# Designing a nanobody against a Paracoccaceae DUF3572 family protein

The target is a DUF3572 family protein from Paracoccaceae: MKNPGKPPVYGREAAETLGAQALEWLAGDPERLTGFLGASGLSPRELMTRASDPAILGAILDHLMTSDDLVMAFCDAMGLSYLAPQAARAVLPGGETWHWT

The starting nanobody, numbered sequentially along its chain, is: QVQLVESGGGLVQAGGSLRLSCAASGSISSIAFMGWYRQAPGKQRELVAAIITDIFIYYADSVKGRFTLSRDNAKNTVYLQMNSLKPEDTAVYYCNVWSLGDYWGQGTQVTVSS

Modelled complex:
Amino acid sequence: MKNPGKPPVYGREAAETLGAQALEWLAGDPERLTGFLGASGLSPRELMTRASDPAILGAILDHLMTSDDLVMAFCDAMGLSYLAPQAARAVLPGGETWHWT
Amino acid sequence: QVQLVESGGGLVQAGGSLRLSCAASGSISSIAFMGWYRQAPGKQRELVAAIITDIFIYYADSVKGRFTLSRDNAKNTVYLQMNSLKPEDTAVYYCNVWSLGDYWGQGTQVTVSS
């Protein structure tokens, strides 16, 4: 686990970029993508048409953070702090819900 | 930057066929979605056909059985084979690629005369 010190700071554009990276990472693995669609209730059509919607990108980051293994695999693949997904999530629509951390 | 090159539109008689192609190029790590939207005059743009990865292919109900989407992953190119064309298929067709965000072609006109 990486050092839990100060989280990285994200502006809105950087957070959207991180969310898009997460979507692209999920899309490269059929099980991961199917898992997200099942958990979110989104159809493939809804994902295709709304992939750049900041609310969808936030939902993708939420999904990653439901599993330590999933969020760590993503961050390791991207060379990111394990605190990056939550920091980015906070500035996307619905991000005020960091209540348990 | 992703750049899109569209081809294959034109004028065709009802019942005819056209094949659209869209090649994506540029500095891209991967492409999550490729596909086609269309917009007829006075109508909203609608998704016609798209592919996510190698697993999910979507077709609008209005084109199922007549249109076939295929992808050449080595060339980052998507093709839309449009058979049994109808006047209601008349629209500007836009290639769409999603790679860390949306990229759009300039559009190609398809006109189906009755």

All structures here are predictions, and every effect on binding is computed from their interfaces rather than measured.

## CDR1 and CDR2 against the target's helices

The first design, F33Y+D102F, is much less likely to bind than the starting nanobody, by the model. No reliable binding position emerges. Originally, F33 in CDR1 rests against the target's L23, L47, M48 and A51, while D102 in CDR3 hydrogen-bonds to target S52. Tyrosine brings a hydroxyl into a nonpolar patch, and phenylalanine cannot make the aspartate's bond, so either could be responsible.

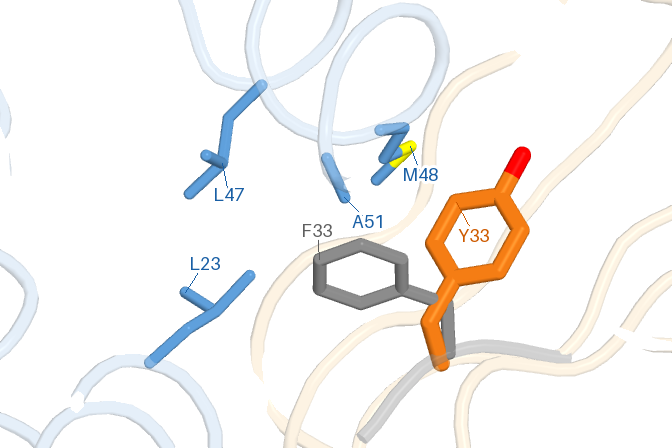
F33Y laid onto the starting pose near target L23, L47, M48 and A51, with the old side chain gray, the new one orange and the target blue. Here and below, any dashes link polar atoms that lie close in one sampled model; the discussion ignores those that don't recur across predictions.

A50V+D102E is computed to be strongly unfavorable. In CDR2, valine keeps the alanine's contact with target M48, but the longer E102 only grazes target S52, losing the hydrogen bond. That loss or crowding by the branched valine could explain the result. The starting nanobody remains the incumbent, the best design so far.

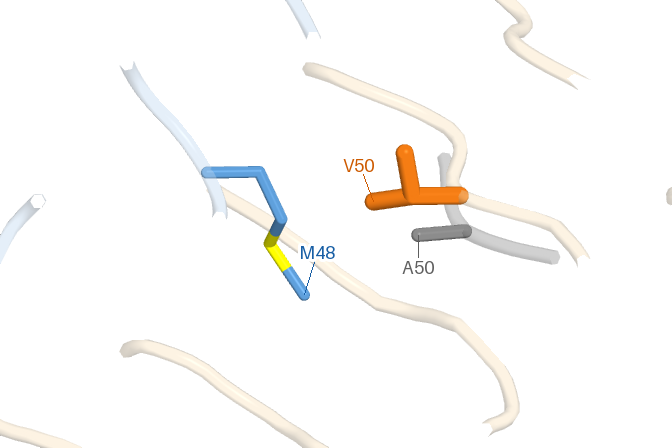
A50V beside target M48.

S30Y+I52L is superior by the score and becomes the incumbent. In CDR1, S30 touched and hydrogen-bonded to target E24. Y30 holds E24 through a backbone bond, extends over target A27 and G28, and bonds to the backbone of A27. Such small residues leave room for a ring to lie against the helix. In CDR2, L52 meets target L33, P44 and M48 as isoleucine did, while binder F33 and F56 shed some contacts. The broader coverage may help, though neither substitution is tested alone.

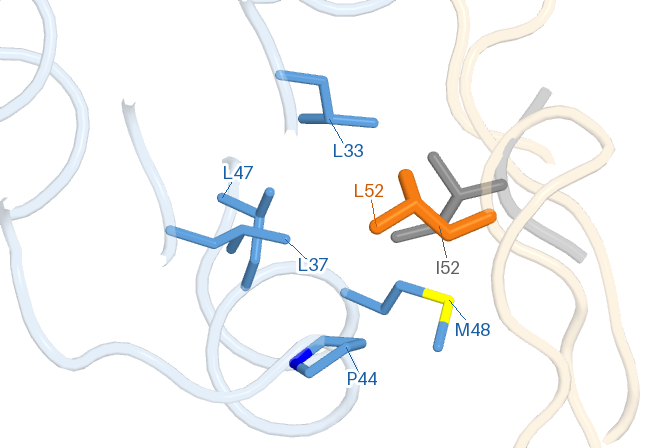
I52L among target L33, L37, P44, L47 and M48.

Y30F+T53A is predicted to stabilize the complex and is carried forward. F30 covers target E24, A27 and G28 without the tyrosine's hydrogen bonds, suggesting that those bonds are dispensable. A53 in CDR2 keeps the threonine's contact with target A27. Meanwhile, CDR3 gains hydrogen bonds to target E24 from S99 and the backbone of L100, so part of the benefit may be indirect.

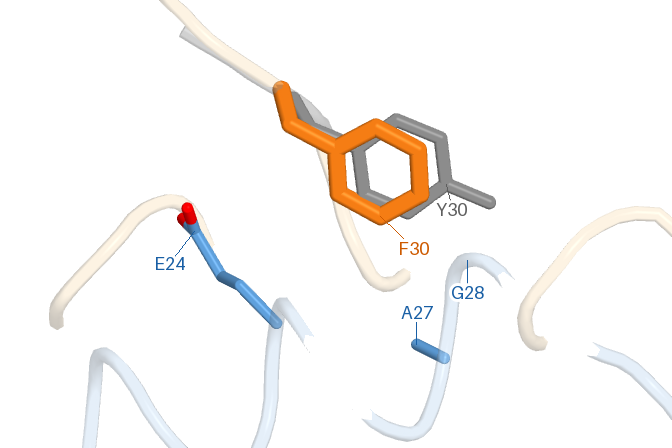
Y30F against target E24, A27 and G28.

F30N+F56N leaves the score essentially unchanged, and the incumbent stays. N30 retains target E24 but leaves A27 and G28. In CDR2, N56 retains target P44 but gives up L33 and L37. The binder's L100 loses its backbone bond, while its I55 reaches target L33, perhaps compensating. Neither ring seems essential, although opposing effects could be cancelling.

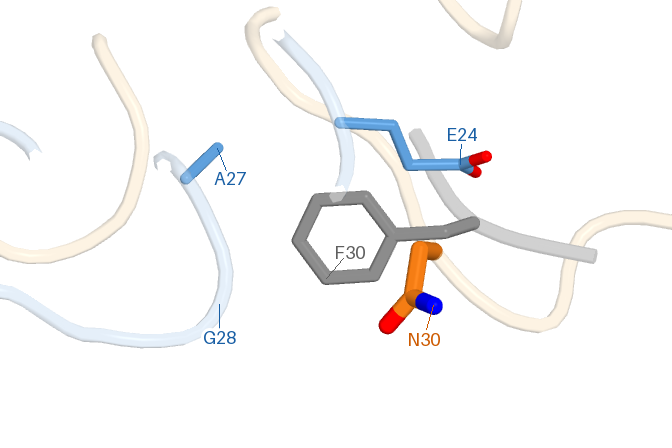
F30N near target E24, A27 and G28.

## CDR3 and its neighbors at the interface

With F33Y+S99T, the nanobody is far less likely to bind, by the model, which cannot place it with confidence. The incumbent's F33 contacts target M48 and A51, and its S99 bonds to target E24. Threonine keeps a hydroxyl but adds a methyl group that could disturb the bond. F33Y has now appeared in two heavy losses, which casts suspicion on it without isolating it.

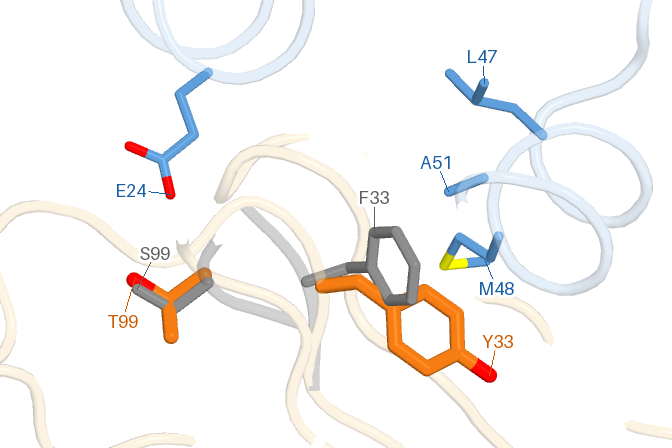
F33Y+S99T laid onto the incumbent's pose near target E24, L47, M48 and A51.

I55G+W98G is predicted to destabilize the complex severely. No dependable pose is found. In the incumbent, I55 in CDR2 touches target P30, while W98 in CDR3 covers target A20, L23 and A51 and hydrogen-bonds to S52. Glycine removes both side chains and makes the loops more flexible, plausibly weakening two separate footholds.

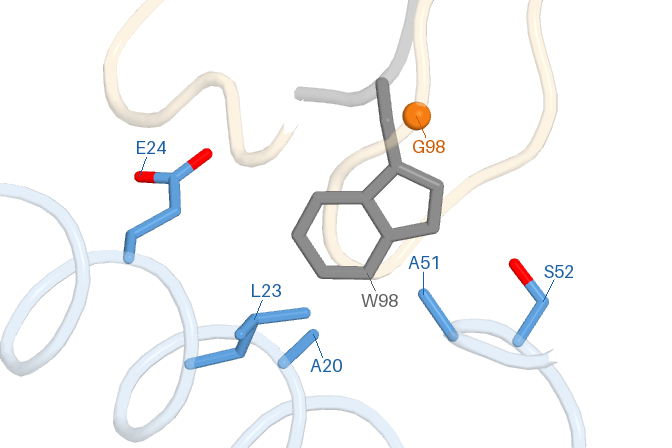
W98G laid onto the incumbent's pose near target A20, L23, A51 and S52.

F56Y+W98Y is computed to be roughly neutral and is not adopted. Y56 preserves the contacts with target L33, L37 and P44 and adds a hydrogen bond to T34. Y98 keeps target L23 and A51 but loses A20 and the bond to S52. Nearby, binder S99 lets go of target E24, and binder L100 of target A20. A smaller aromatic ring thus appears tolerable at 98, at least when paired with Y56.

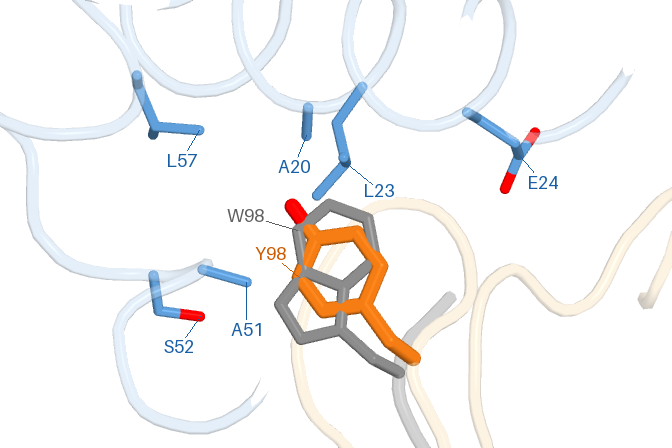
W98Y near target A20, L23, A51 and S52.

By the score, F30N+W98Y+L100G is greatly inferior. Its placement is too uncertain to read contacts from. The incumbent's L100 lies against target A20, Q21 and E24 and bonds to E24 through its backbone. Since N30 and Y98 each appeared in a neutral design, the missing leucine is a natural suspect. However, all three substitutions shrink side chains along the same target helix, and the damage may be cumulative.

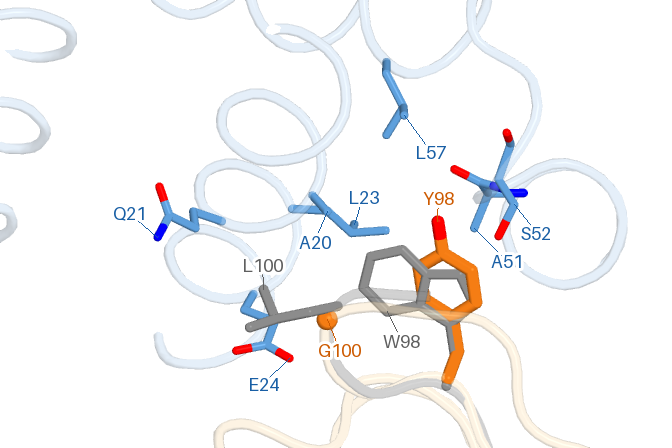
W98Y+L100G laid onto the incumbent's pose near target A20, Q21, L23, E24, A51 and S52.

## The helical face from L23 to M48

A32V+F56N+G101R is more likely to bind, by the model, and takes over as the incumbent. In CDR1, A32 only brushed target A27, whereas the larger V32 sits against L23, E24 and A27. N56 again keeps only target P44, with binder I55 picking up target L33, and binder A53 eases away from target A27. R101 in CDR3, like the glycine before it, hardly reaches target S52. Valine filling spare space is the most visible explanation, but the three substitutions share the credit.

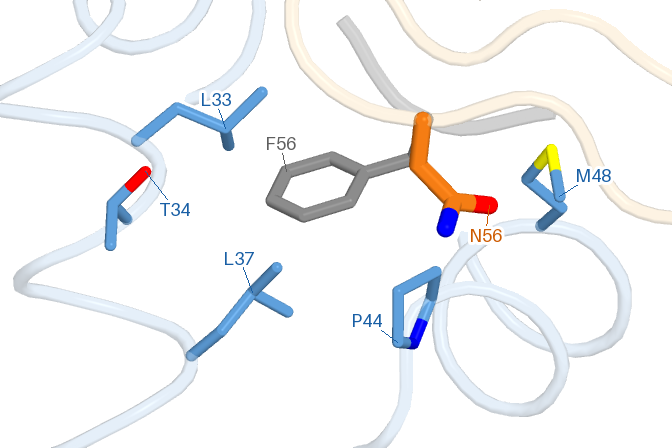
F56N near target L33, L37 and P44.

L52A+D54E is computed to be highly unfavorable. The incumbent's L52 now spans target L33, P44, L47 and M48, a nonpolar cluster well suited to leucine. Alanine leaves it and merely skims target A27, while binder residue 54 trades a faint contact with target P30 for faint ones with A27 and G28. The nanobody shifts: its F30 slides toward target A20 and Q21, and its S29 loses a hydrogen bond to target E24. Leucine may have been holding the pose in place.

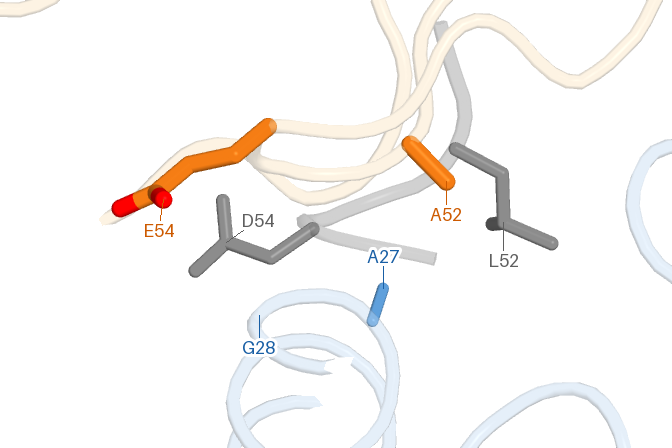
L52A+D54E near target A27 and G28, with the old binder laid onto the new pose.

For I51L+L52M+L100Y, the prediction is a far less stable complex. Binder residue 51 stays at the fringe of target M48, and M52 keeps target L33, P44 and M48 but misses L47. Y100 gives up target A20, keeps Q21 and still bonds to E24, though no longer through the backbone. Binder F33 gains target L47, while binder V32 loses target L23. These modest changes do not fully explain so large a drop.

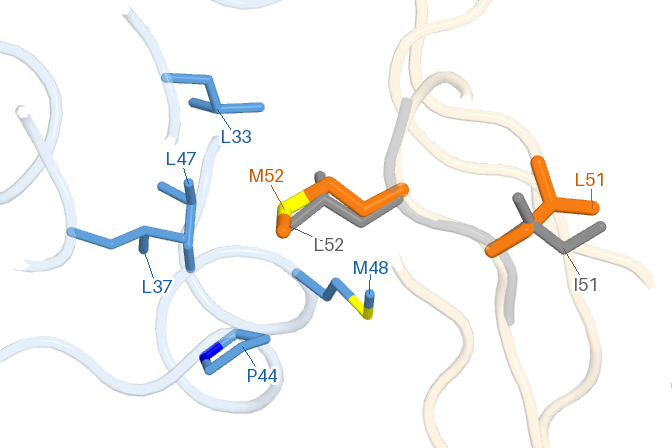
L52M+I51L near target L33, P44, L47 and M48.

The score rates A50S+L52G+L100V as far inferior to the incumbent. The model settles on no trustworthy arrangement. Serine puts a polar group beside target M48, glycine vacates the cluster that L52 filled, and valine shortens the side chain facing target A20, Q21 and E24. Each could erode nonpolar contact, and their effects cannot be separated.

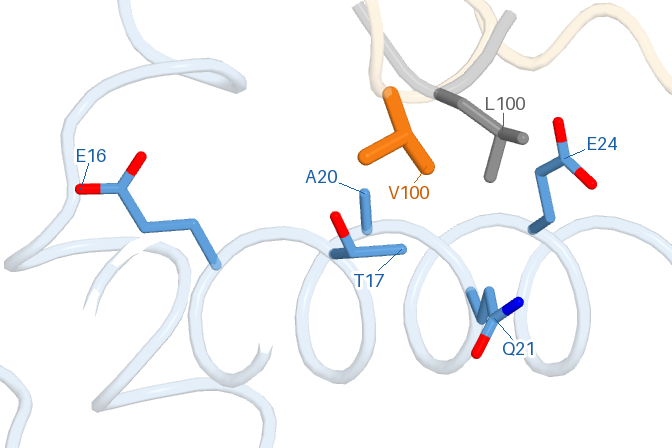
L100V laid onto the incumbent's pose near target A20, Q21 and E24.

## The CDR2 loop and its CDR1 neighbors

A50K+I55P makes binding much less likely, by the model. K50 still touches target M48, but places a long, charged side chain where a methyl group sufficed. P55 loses the isoleucine's hold on target P30 and L33, and proline also constrains the loop's backbone. The pose moves, taking binder F30 from target A27 and G28 to T17, A20 and Q21 and breaking the bond from binder S29 to target E24. Either substitution might cause this slide.

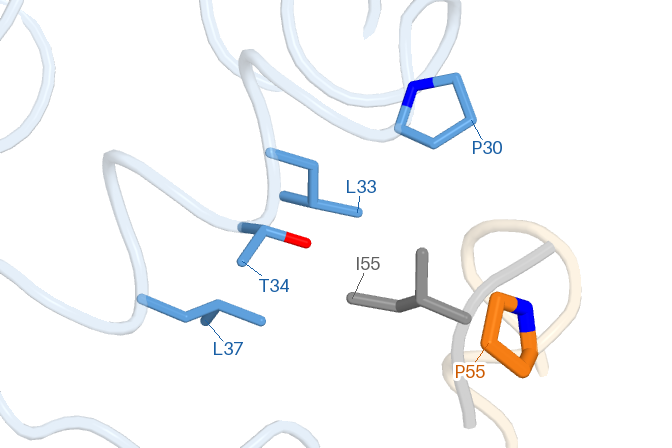
I55P near target P30 and L33.

Next, V32I+Y58F is predicted to destabilize the complex substantially. I32 meets the same target residues as valine: L23, E24 and A27. In CDR2, F58 still lies against target R45 and also touches M48, but without a hydroxyl it loses the tyrosine's hydrogen bond to R45. That bond may matter, or isoleucine may overfill a space that valine fits.

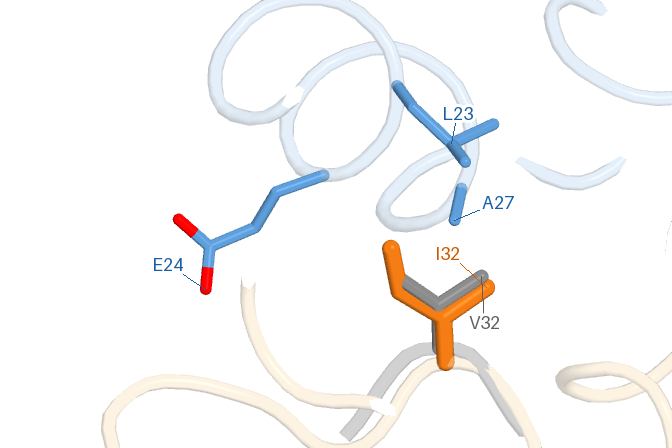
V32I against target L23, E24 and A27.

A large computed penalty accompanies I28T+A53S+I55G. No well-defined complex results. In the incumbent, I28 in CDR1 makes no lasting target contact, A53 lightly touches target A27 and L33, and I55 covers target P30 and L33. Losing I55 is the clearest direct cost, consistent with the earlier designs that replaced it, although the two new polar side chains could also unsettle their loops.

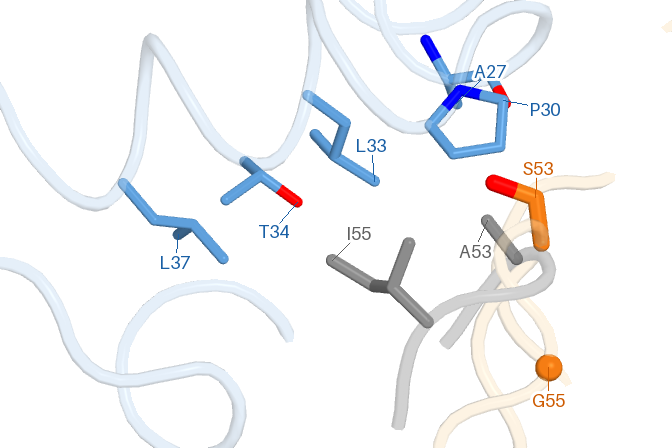
I55G+A53S laid onto the incumbent's pose near target A27, P30 and L33.

S29G+L52E+W98Q comes out sharply inferior by the score. The binding position is unresolved. G29 lacks the hydroxyl that serine offers target E24, E52 would bring a charge into the nonpolar cluster around target L33 and M48, and Q98 removes the ring that covered target A20, L23 and A51. All three are plausible liabilities, and the incumbent stands.

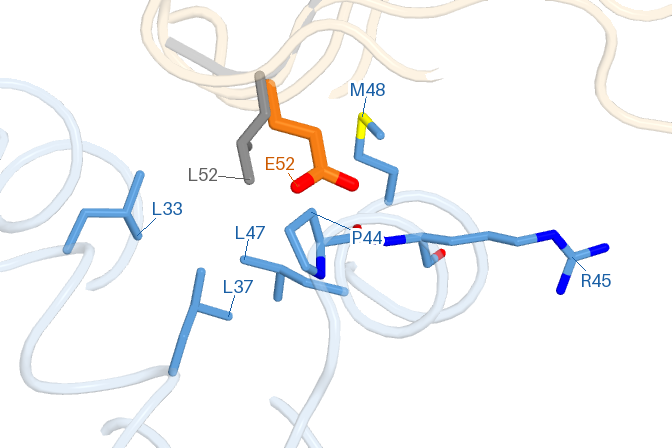
L52E laid onto the incumbent's pose among target L33, P44, L47 and M48.

## What the target asks of a binder

The best design carries S30F+A32V+I52L+T53A+F56N+G101R. It is far more likely to bind than the starting nanobody, by the model, and its interface is predicted with confidence.

Its sequence is: QVQLVESGGGLVQAGGSLRLSCAASGSISFIVFMGWYRQAPGKQRELVAAILADINIYYADSVKGRFTLSRDNAKNTVYLQMNSLKPEDTAVYYCNVWSLRDYWGQGTQVTVSS

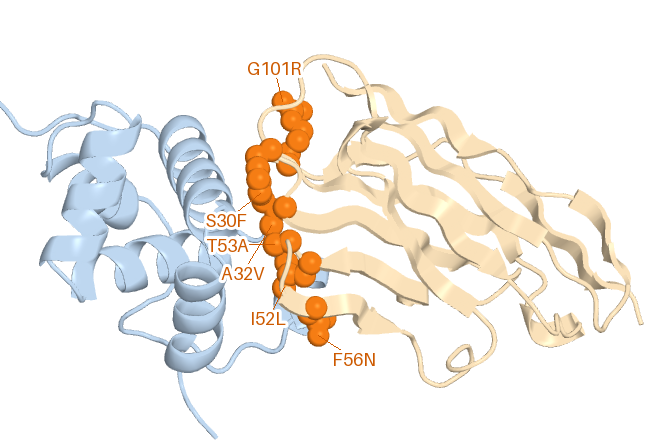
The final complex, with the target pale blue, the binder pale orange and the side chains that differ from the start as orange spheres.

The predictions favor a closely fitted nonpolar surface supported by hydrogen bonds. In CDR2, that means leucine at 52 in the target's L33, P44, L47 and M48 cluster, isoleucine at 55 over target P30 and L33, and a small alanine at 50 beside target M48. In CDR1, it means valine at 32 against target L23, E24 and A27, and phenylalanine at 33 against target M48 and A51. In CDR3, an aromatic at 98 and leucine at 100 cover the target helix from A20 to E24.

The favored polar contacts join binder S29, S99 and the L100 backbone to target E24, binder Y58 to target R45, and binder W98 and D102 to target S52. Binder positions 30 and 56 are more forgiving: a ring at 30 fits over target A27 and G28, but asparagine is tolerated at both.

The predictions argue against glycine in place of the large contact residues, shrinking or charging position 52, enlarging position 50, adding a hydroxyl at 33, and giving up the bonds made by Y58 or D102. Because every substitution was tested in combination, each of these preferences remains an inference.